Scientist: A lone tyrosine stands out among the leucines, alanines and phenylalanines of the site on our target, a DUF3106 domain-containing protein from an unclassified Lysobacter.

The target sequence is MRLDRRLWGVACAVIVLSACTKNAGTRVDNVGEADPNYVQAVAATVQQRQANTLQMQFSALPAAEQNAVRAAAQSFATLSTDKQQVMRAEFEALDDVTRRGYLLGPTLGRAWPHLQPAFGYVPESERAAVLAMLRGLDREHLSSLERVAWRTPVDQREALRAKLLSMSATERNTWLFEQSF

The starting minibinder is MSFFDSLSEEELWEIFDEILETSSDEERSEFFEEFSKSKKGRRIFRFFQFQWFAWGDDPNLSSLLQ

Predicted complex (target, then binder):
Amino acid sequence: MRLDRRLWGVACAVIVLSACTKNAGTRVDNVGEADPNYVQAVAATVQQRQANTLQMQFSALPAAEQNAVRAAAQSFATLSTDKQQVMRAEFEALDDVTRRGYLLGPTLGRAWPHLQPAFGYVPESERAAVLAMLRGLDREHLSSLERVAWRTPVDQREALRAKLLSMSATERNTWLFEQSF
Amino acid sequence: MSFFDSLSEEELWEIFDEILETSSDEERSEFFEEFSKSKKGRRIFRFFQFQWFAWGDDPNLSSLLQ
């Protein structure tokens, strides 16, 4: 539709301009054109916040896991250019939920393929609570959760997640133990 | 058929983690080349390499490798 094309161009400009002129006290009638310097400044701010978040997540990993990531970087540097390109292409072909699993660190990341169906597709507002729960499990209970999550039918996954998040750590460990037989 | 093909994935992870803790970069490189000849070993090595891409492929995070 003609209106959709006009709204697309205007919507981009309005979004940018509205954010830029917020401190002017009222809306500004600049909706027809985006300020390139303002758009660039917004993009840079978003990139900085993302980088700060990743830096905090990395620093929160145990030192041994941080060292494993550094060893992976050193190992990658020894590969031929062709092999580097193939491996990067394989990583970029992964879906976003799978790629995020590697940010969990080597321990949880190994479990993520079995956990992902039940825990990978939660609303962003719930992701911190899910992560805190997963990191609170020792190796034994994490292994039990992997088995439970992997075999849980798709229509029961939300209920499983809600149950586990509502439990205390002790209740979770008891329940997971009962599932291990 | 590689020696590593006869081992379980859990046993392979134990060997892999031992090499990470105890070996020089050069020793690791030789091990990883041999390890990757097995199907299970390739899967573990890819997982290991993807750790780097998840954290180190971002220019803003390159300082984390210091």
């Amino acid at each position: 539709m003609r209106l959709d094309r006009r709204l697309w161009g205007v919507a981009c400009a309005v979004i940018v301009l509205s954010a830029c002129t917020k401190n002017a006290g009222t809306r500004v009638d600049n909706v027809g054109e985006a300020d390139p310097n303002y758009v660039q400044a917004v993009a840079a701010t978003v990139q900085q916040r993302q980088a700060n978040t990743l830096q905090m997540q990395f620093s929160a990993l145990p030192a041994a896991e941080q060292n494993a990531v550094r060893a992976a970087a050193q190992s990658f540097a020894t590969l031929s250019t062709d092999k580097q390109q193939v491996m990067r292409a394989e990583f970029e072909a992964l879906d976003d939920v799978t790629r995020r699993g590697y940010l969990l660190g080597p321990t949880l990341g190994r479990a993520w393929p079995h956990l992902q169906p039940a825990f990978g597709y939660v609303p962003e507002s719930e992701r911190a609570a899910v992560l805190a729960m997963l990191r609170g499990l020792d190796r034994e209970h994490l292994s039990s959760l992997e088995r439970v999550a992997w075999r849980t039918p798709v229509d029961q996954r939300e209920a499983l997640r809600a149950k586990l998040l509502s439990m205390s750590a002790t209740e979770r460990n008891t329940w997971l133990f009962e599932q291990s037989f | 058929m590689s020696f590593f093909d006869s081992l379980s994935e859990e046993e392979l992870w134990e060997i892999f983690d031992e090499i990470l803790e105890t070996s020089s970069d050069e020793e690791r490189s030789e091990f990883f080349e041999e390890f990757s000849k097995s199907k299970k070993g390739r899967r573990i090595f890819r997982f290991f390499q993807f750790q780097w891409f998840a954290w180190g492929d971002d220019p803003n995070l390159s300082s984390l490798l210091q």

Colleague: That tyrosine is Y102, and the binder's third helix lies against it. All structures and binding outcomes here are computed by a model rather than measured.

Scientist: What would you expect S29E with F53L to do to binding?

Colleague: Probably strengthen it. Leucine keeps the phenylalanine's contacts with target F76, M87, R88 and F91, perhaps fitting more easily, while E29 only grazes the target. Either could be responsible, and both carry forward.

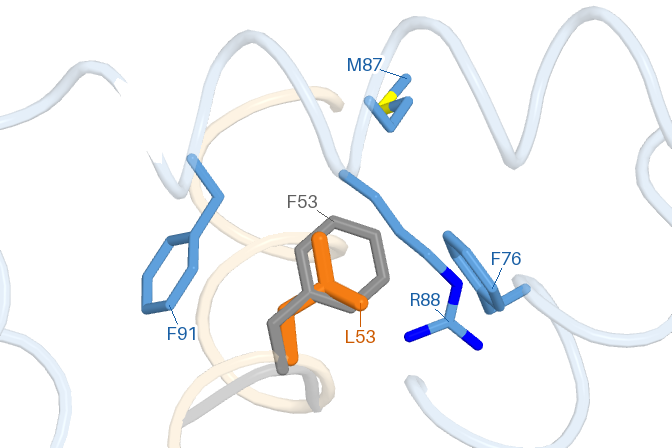
F53L beside target F76, M87, R88 and F91, with the old side chain gray, the new one orange and target residues blue. In every panel, a dashed line is a polar contact in that particular model; the text follows the consensus of the predictions, so the two can differ.

Scientist: How does the W13M, E29K mutant fare against the best design so far?

Colleague: Far worse, in the prediction. Methionine still meets target R110, but lacks a broad ring to lay against the arginine. K29 reverses a charge and loses that position's light contacts.

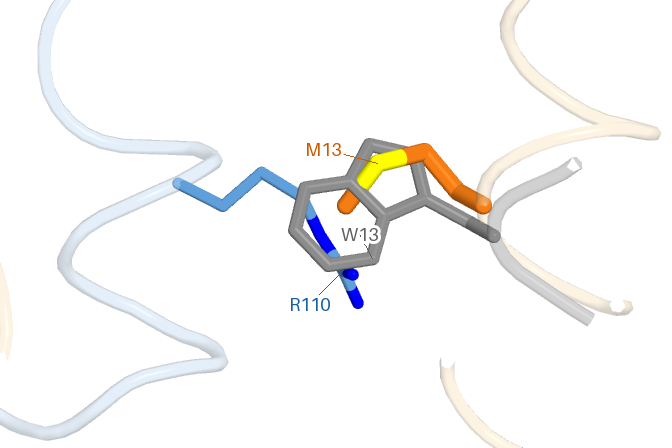
W13M beside target R110.

Scientist: What is the predicted consequence of Q49F with L61I?

Colleague: Decline. Binder Q49 hydrogen-bonds to target S75 and the F76 backbone. Phenylalanine packs there but cannot make those bonds, a plausible cost. I61 keeps target L54 and adds Q55.

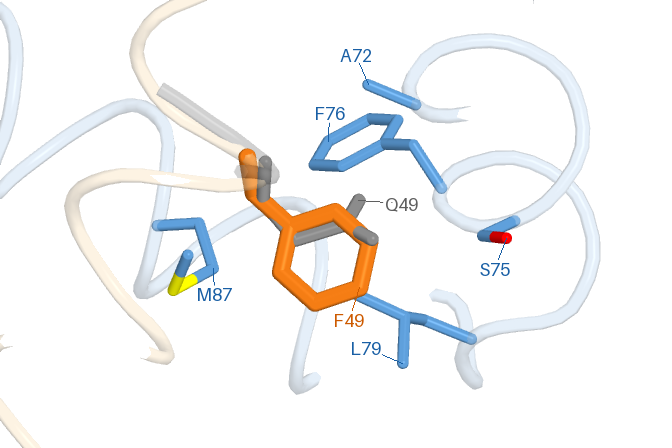
Q49F near target S75, F76, L79 and M87.

Scientist: Would Q51N with L65I change binding?

Colleague: Probably not. The shorter N51 touches target Y102 as well as P106, while I65 trades target V69 for a backbone hydrogen bond to R70. Binder A54 loses contacts, so gains and losses may cancel. Neither mutation is kept.

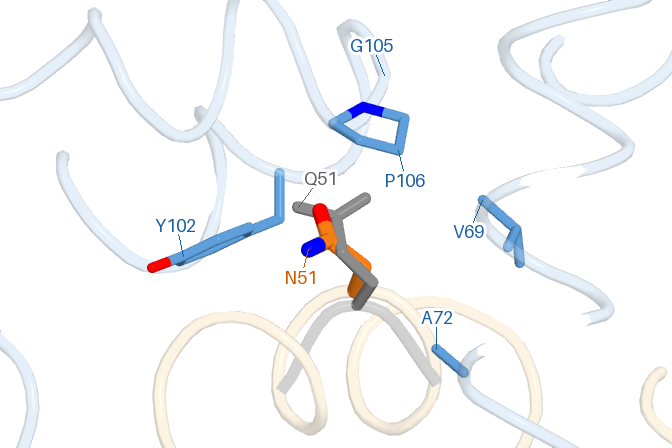
Q51N near target Y102 and P106.

Scientist: How does Q51N fare when paired with F45L?

Colleague: Better, by prediction, and both stay. N51 again reaches target Y102. L45 gives up target L79 and M87, while binder D25 and E29 gain Q74. The different outcome points to F45L or the absence of L65I, though lost packing hardly explains a gain.

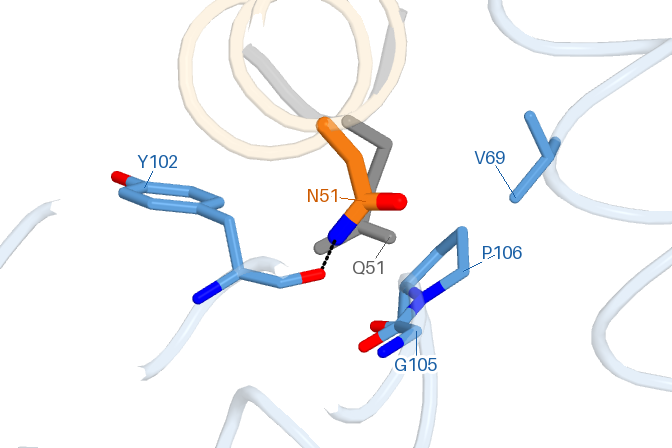
Q51N near target V69, Y102 and P106.

Scientist: Your short verdict on F48I with Q49M?

Colleague: A steep predicted decline. Binder F48 spreads over target A68, A71, A72, S75 and P106, and Q49 hydrogen-bonds to S75. The mutant cannot be placed reliably, so I can only suspect that it misses the flat ring, the amide or both.

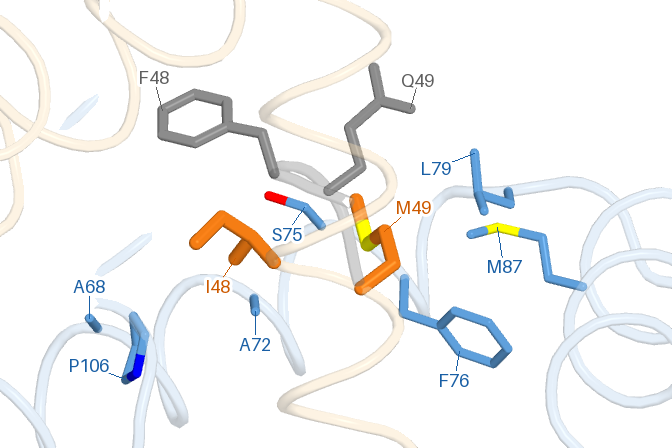
F48I and Q49M near target A72, S75 and F76.

Scientist: What do you expect from R46Q with L53F?

Colleague: Probably much weaker binding. Q46 reduces a salt bridge with target E90 to a neutral hydrogen bond. F53 touches the same residues as leucine, so its extra bulk finds no new partner.

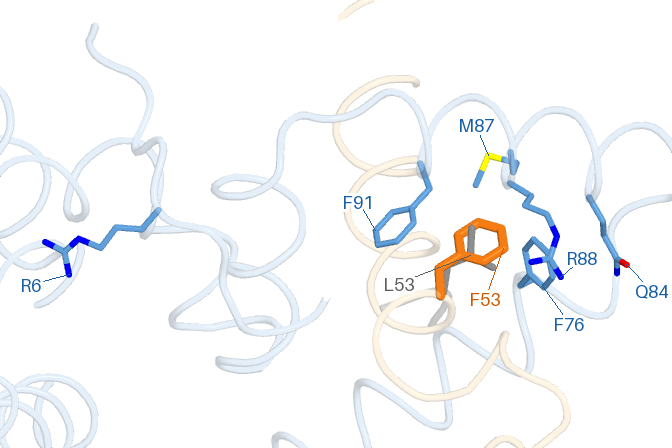
L53F among target F76, M87, R88 and F91.

Scientist: How does D17Y with W55M compare?

Colleague: It is predicted to fare worse. Y17 forfeits salt bridges to target R110 and R139. Methionine keeps target L61, V69 and L103 but loses L54, Q57 and F58, apparently covering less of this largely nonpolar pocket than tryptophan.

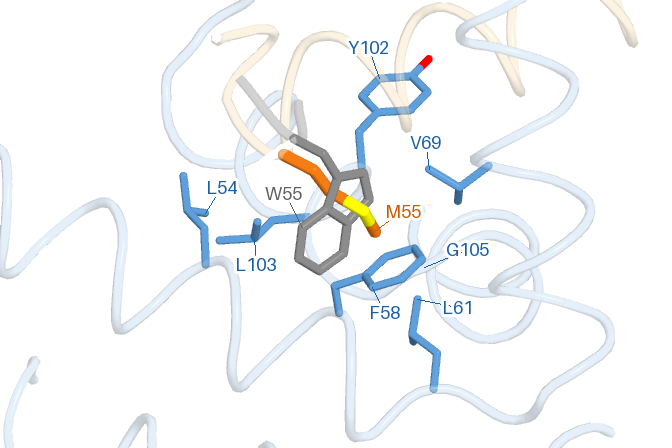
W55M near target L54, F58, L61, V69 and L103.

Scientist: And E29D with L53F, briefly?

Colleague: A large decline, as modelled. The shorter D29 no longer reaches target Q74, and binder W52 and A54 each lose a contact. Both mutants restoring F53 suffer, which suggests leucine fits better, although neither isolates it.

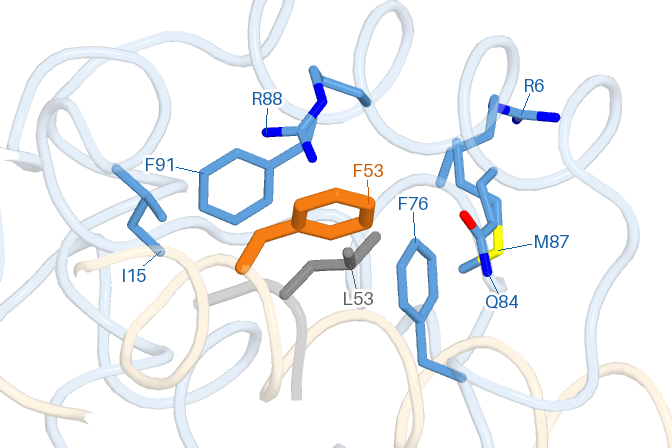
L53F beside target F76, M87, R88 and F91.

Scientist: What should F32Y with A54L do?

Colleague: Probably weaken binding greatly. Binder F32 rests on target S75, and A54 sits against F91 and Y102. Both replacements are larger and might crowd the interface, but no dependable structure emerges to show it.

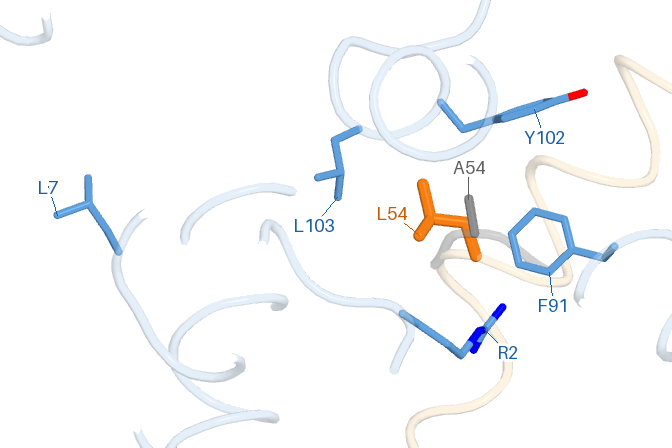
A54L near target F91, Y102 and L103.

Scientist: How does A54L fare with D17E instead?

Colleague: Far worse, the model predicts. The leucine adds target L103, while E17 keeps its salt bridge to target R139 but loses R110. With the previous mutant, this hints that binder position 54 needs to stay small.

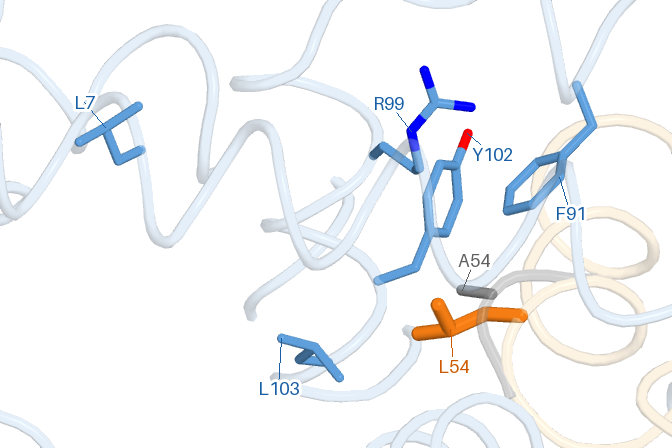
A54L beside target F91, R99, Y102 and L103.

Scientist: A verdict on D25P with D57K?

Colleague: Improvement, in the prediction, and both carry forward. The contacts explain it poorly: K57 loses the salt bridge to target R88, and P25 loses a backbone hydrogen bond to Q74. Binder R28 now bonds to Q74 instead, and proline may steady the start of the second helix.

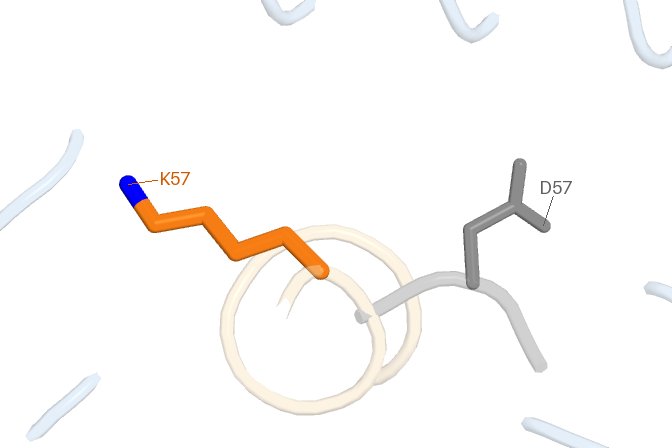
D57K, with the old binder laid onto the new pose and no target residue close enough to draw.

Scientist: What would W55F with P59G do to binding?

Colleague: Probably weaken it considerably. Phenylalanine lacks the ring NH with which tryptophan bonds to the target's Y102 backbone, and it loses target L54. Binder position 59 makes no lasting contact, but glycine could loosen the last helix.

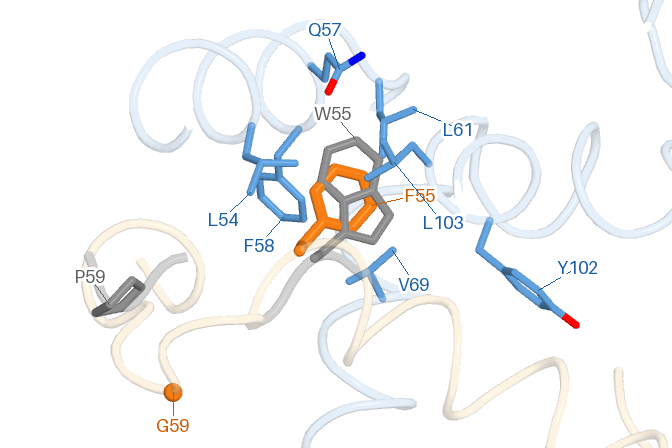
W55F and P59G, with target L54, F58, Y102 and L103.

Scientist: How does E29P with Q49G fare?

Colleague: Far worse, by prediction. Glycine removes the hydrogen bond to target S75 and nearly all packing on F76 and M87, and P29 loses target T78. Both residues can also destabilize a helix.

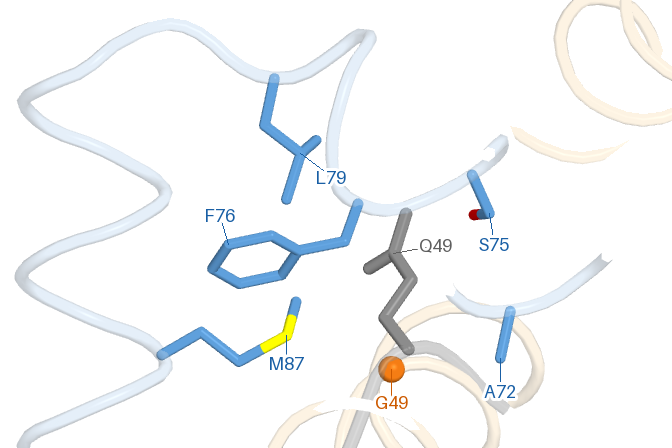
Q49G near target S75, F76 and M87.

Scientist: The consequence of F16V with L61V, in brief?

Colleague: A sharp predicted decline, with no clear cause in the direct contacts. V61 keeps target Q55 and F58 and adds L54. Binder position 16 has no persistent target contact, so shrinking it may disturb the binder's own packing.

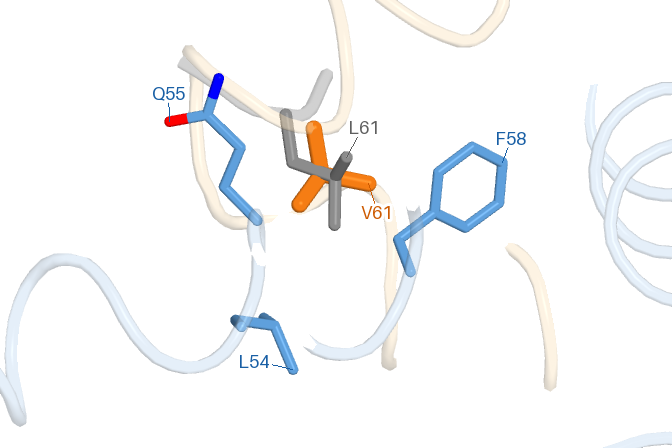
L61V beside target L54, Q55 and F58.

Scientist: What do you expect of L20W with N51S?

Colleague: Probably much weaker binding. W20 gains packing on target N67, A68 and A71, while S51 bonds to the Y102 backbone but leaves P106. The binder shifts and its second helix loses Q74, S75 and T78, perhaps displaced by the large ring.

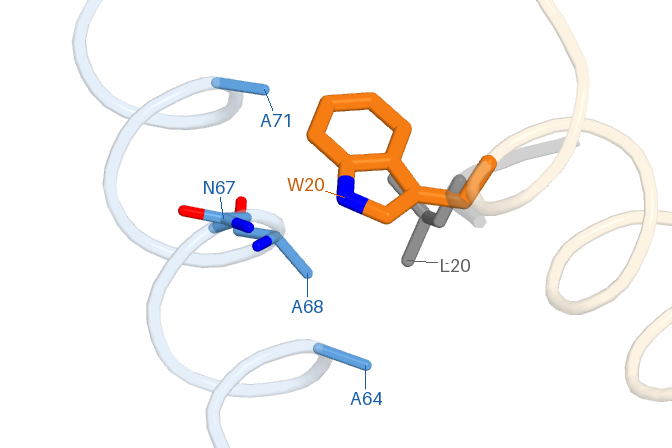
L20W near target N67, A68 and A71, with the old binder laid onto the new pose.

Scientist: How does the D17E, N51V mutant compare?

Colleague: It fares far worse in the model. E17 pairs with target R139 in place of R110, and the branched V51 leaves Y102 and P106 for V69. The binder shifts, and its F48 loses target A71 and S75.

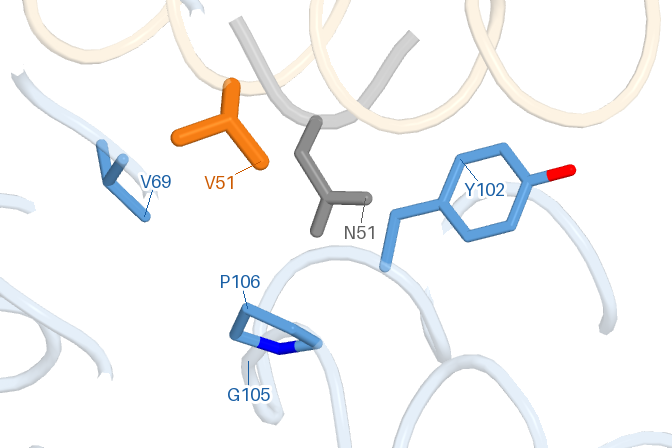
N51V near target V69, Y102 and P106.

Scientist: And a short verdict on F47D with W55L?

Colleague: A large predicted decline. D47 hydrogen-bonds to target Y102 but abandons P106, G109 and R110. L55 keeps only target V69 and L103. Losing two aromatic rings probably leaves too much surface uncovered.

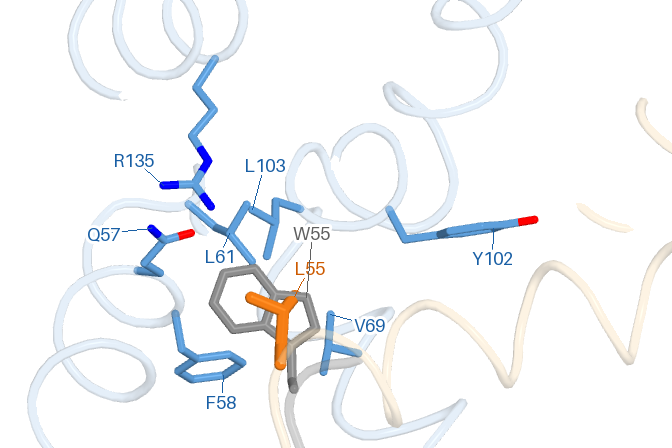
W55L near target F58, L61, V69 and L103.

Scientist: Which design comes out best overall?

Colleague: The one combining D25P, S29E, F45L, Q51N, F53L and D57K. Its interface is modelled with confidence, and it is predicted to bind far better than the start.

Its sequence is MSFFDSLSEEELWEIFDEILETSSPEEREEFFEEFSKSKKGRRILRFFQFNWLAWGKDPNLSSLLQ

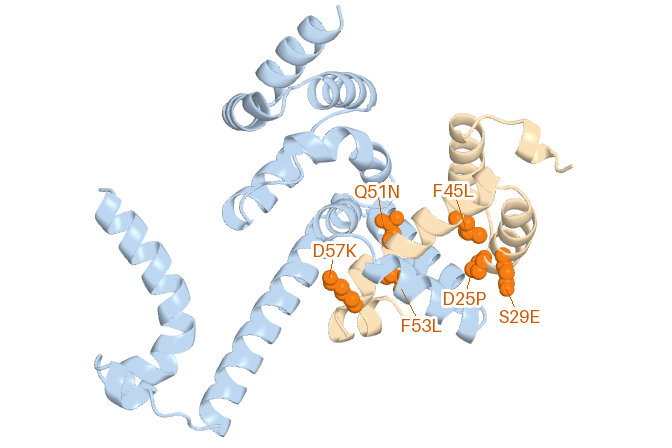
The final complex, with the target pale blue, the binder pale orange and side chains that differ from the start as orange spheres.

Scientist: So what does this target want from a binder?

Colleague: The mutations come in pairs, so individual preferences are inferences. The predictions favor a largely aromatic third helix: W55 in the pocket around target F58, V69 and L103, F47 over Y102 and P106, and F48 across A71 and A72. Binder F50 and W52 also pack broadly, but are never varied.

Between those rings, the predictions favor modest side chains: leucine at 53, alanine at 54, asparagine at 51, and glutamine at 49 to bond with target S75. At the edges, they favor binder D17 and W13 against target R110, R46 against E90, and glutamate at 29.

They disfavor shrinking binder W55, enlarging positions 53 or 54, and removing the amide at 49. Extra contacts alone do not promise stronger predicted binding, especially when the binder shifts to accommodate them.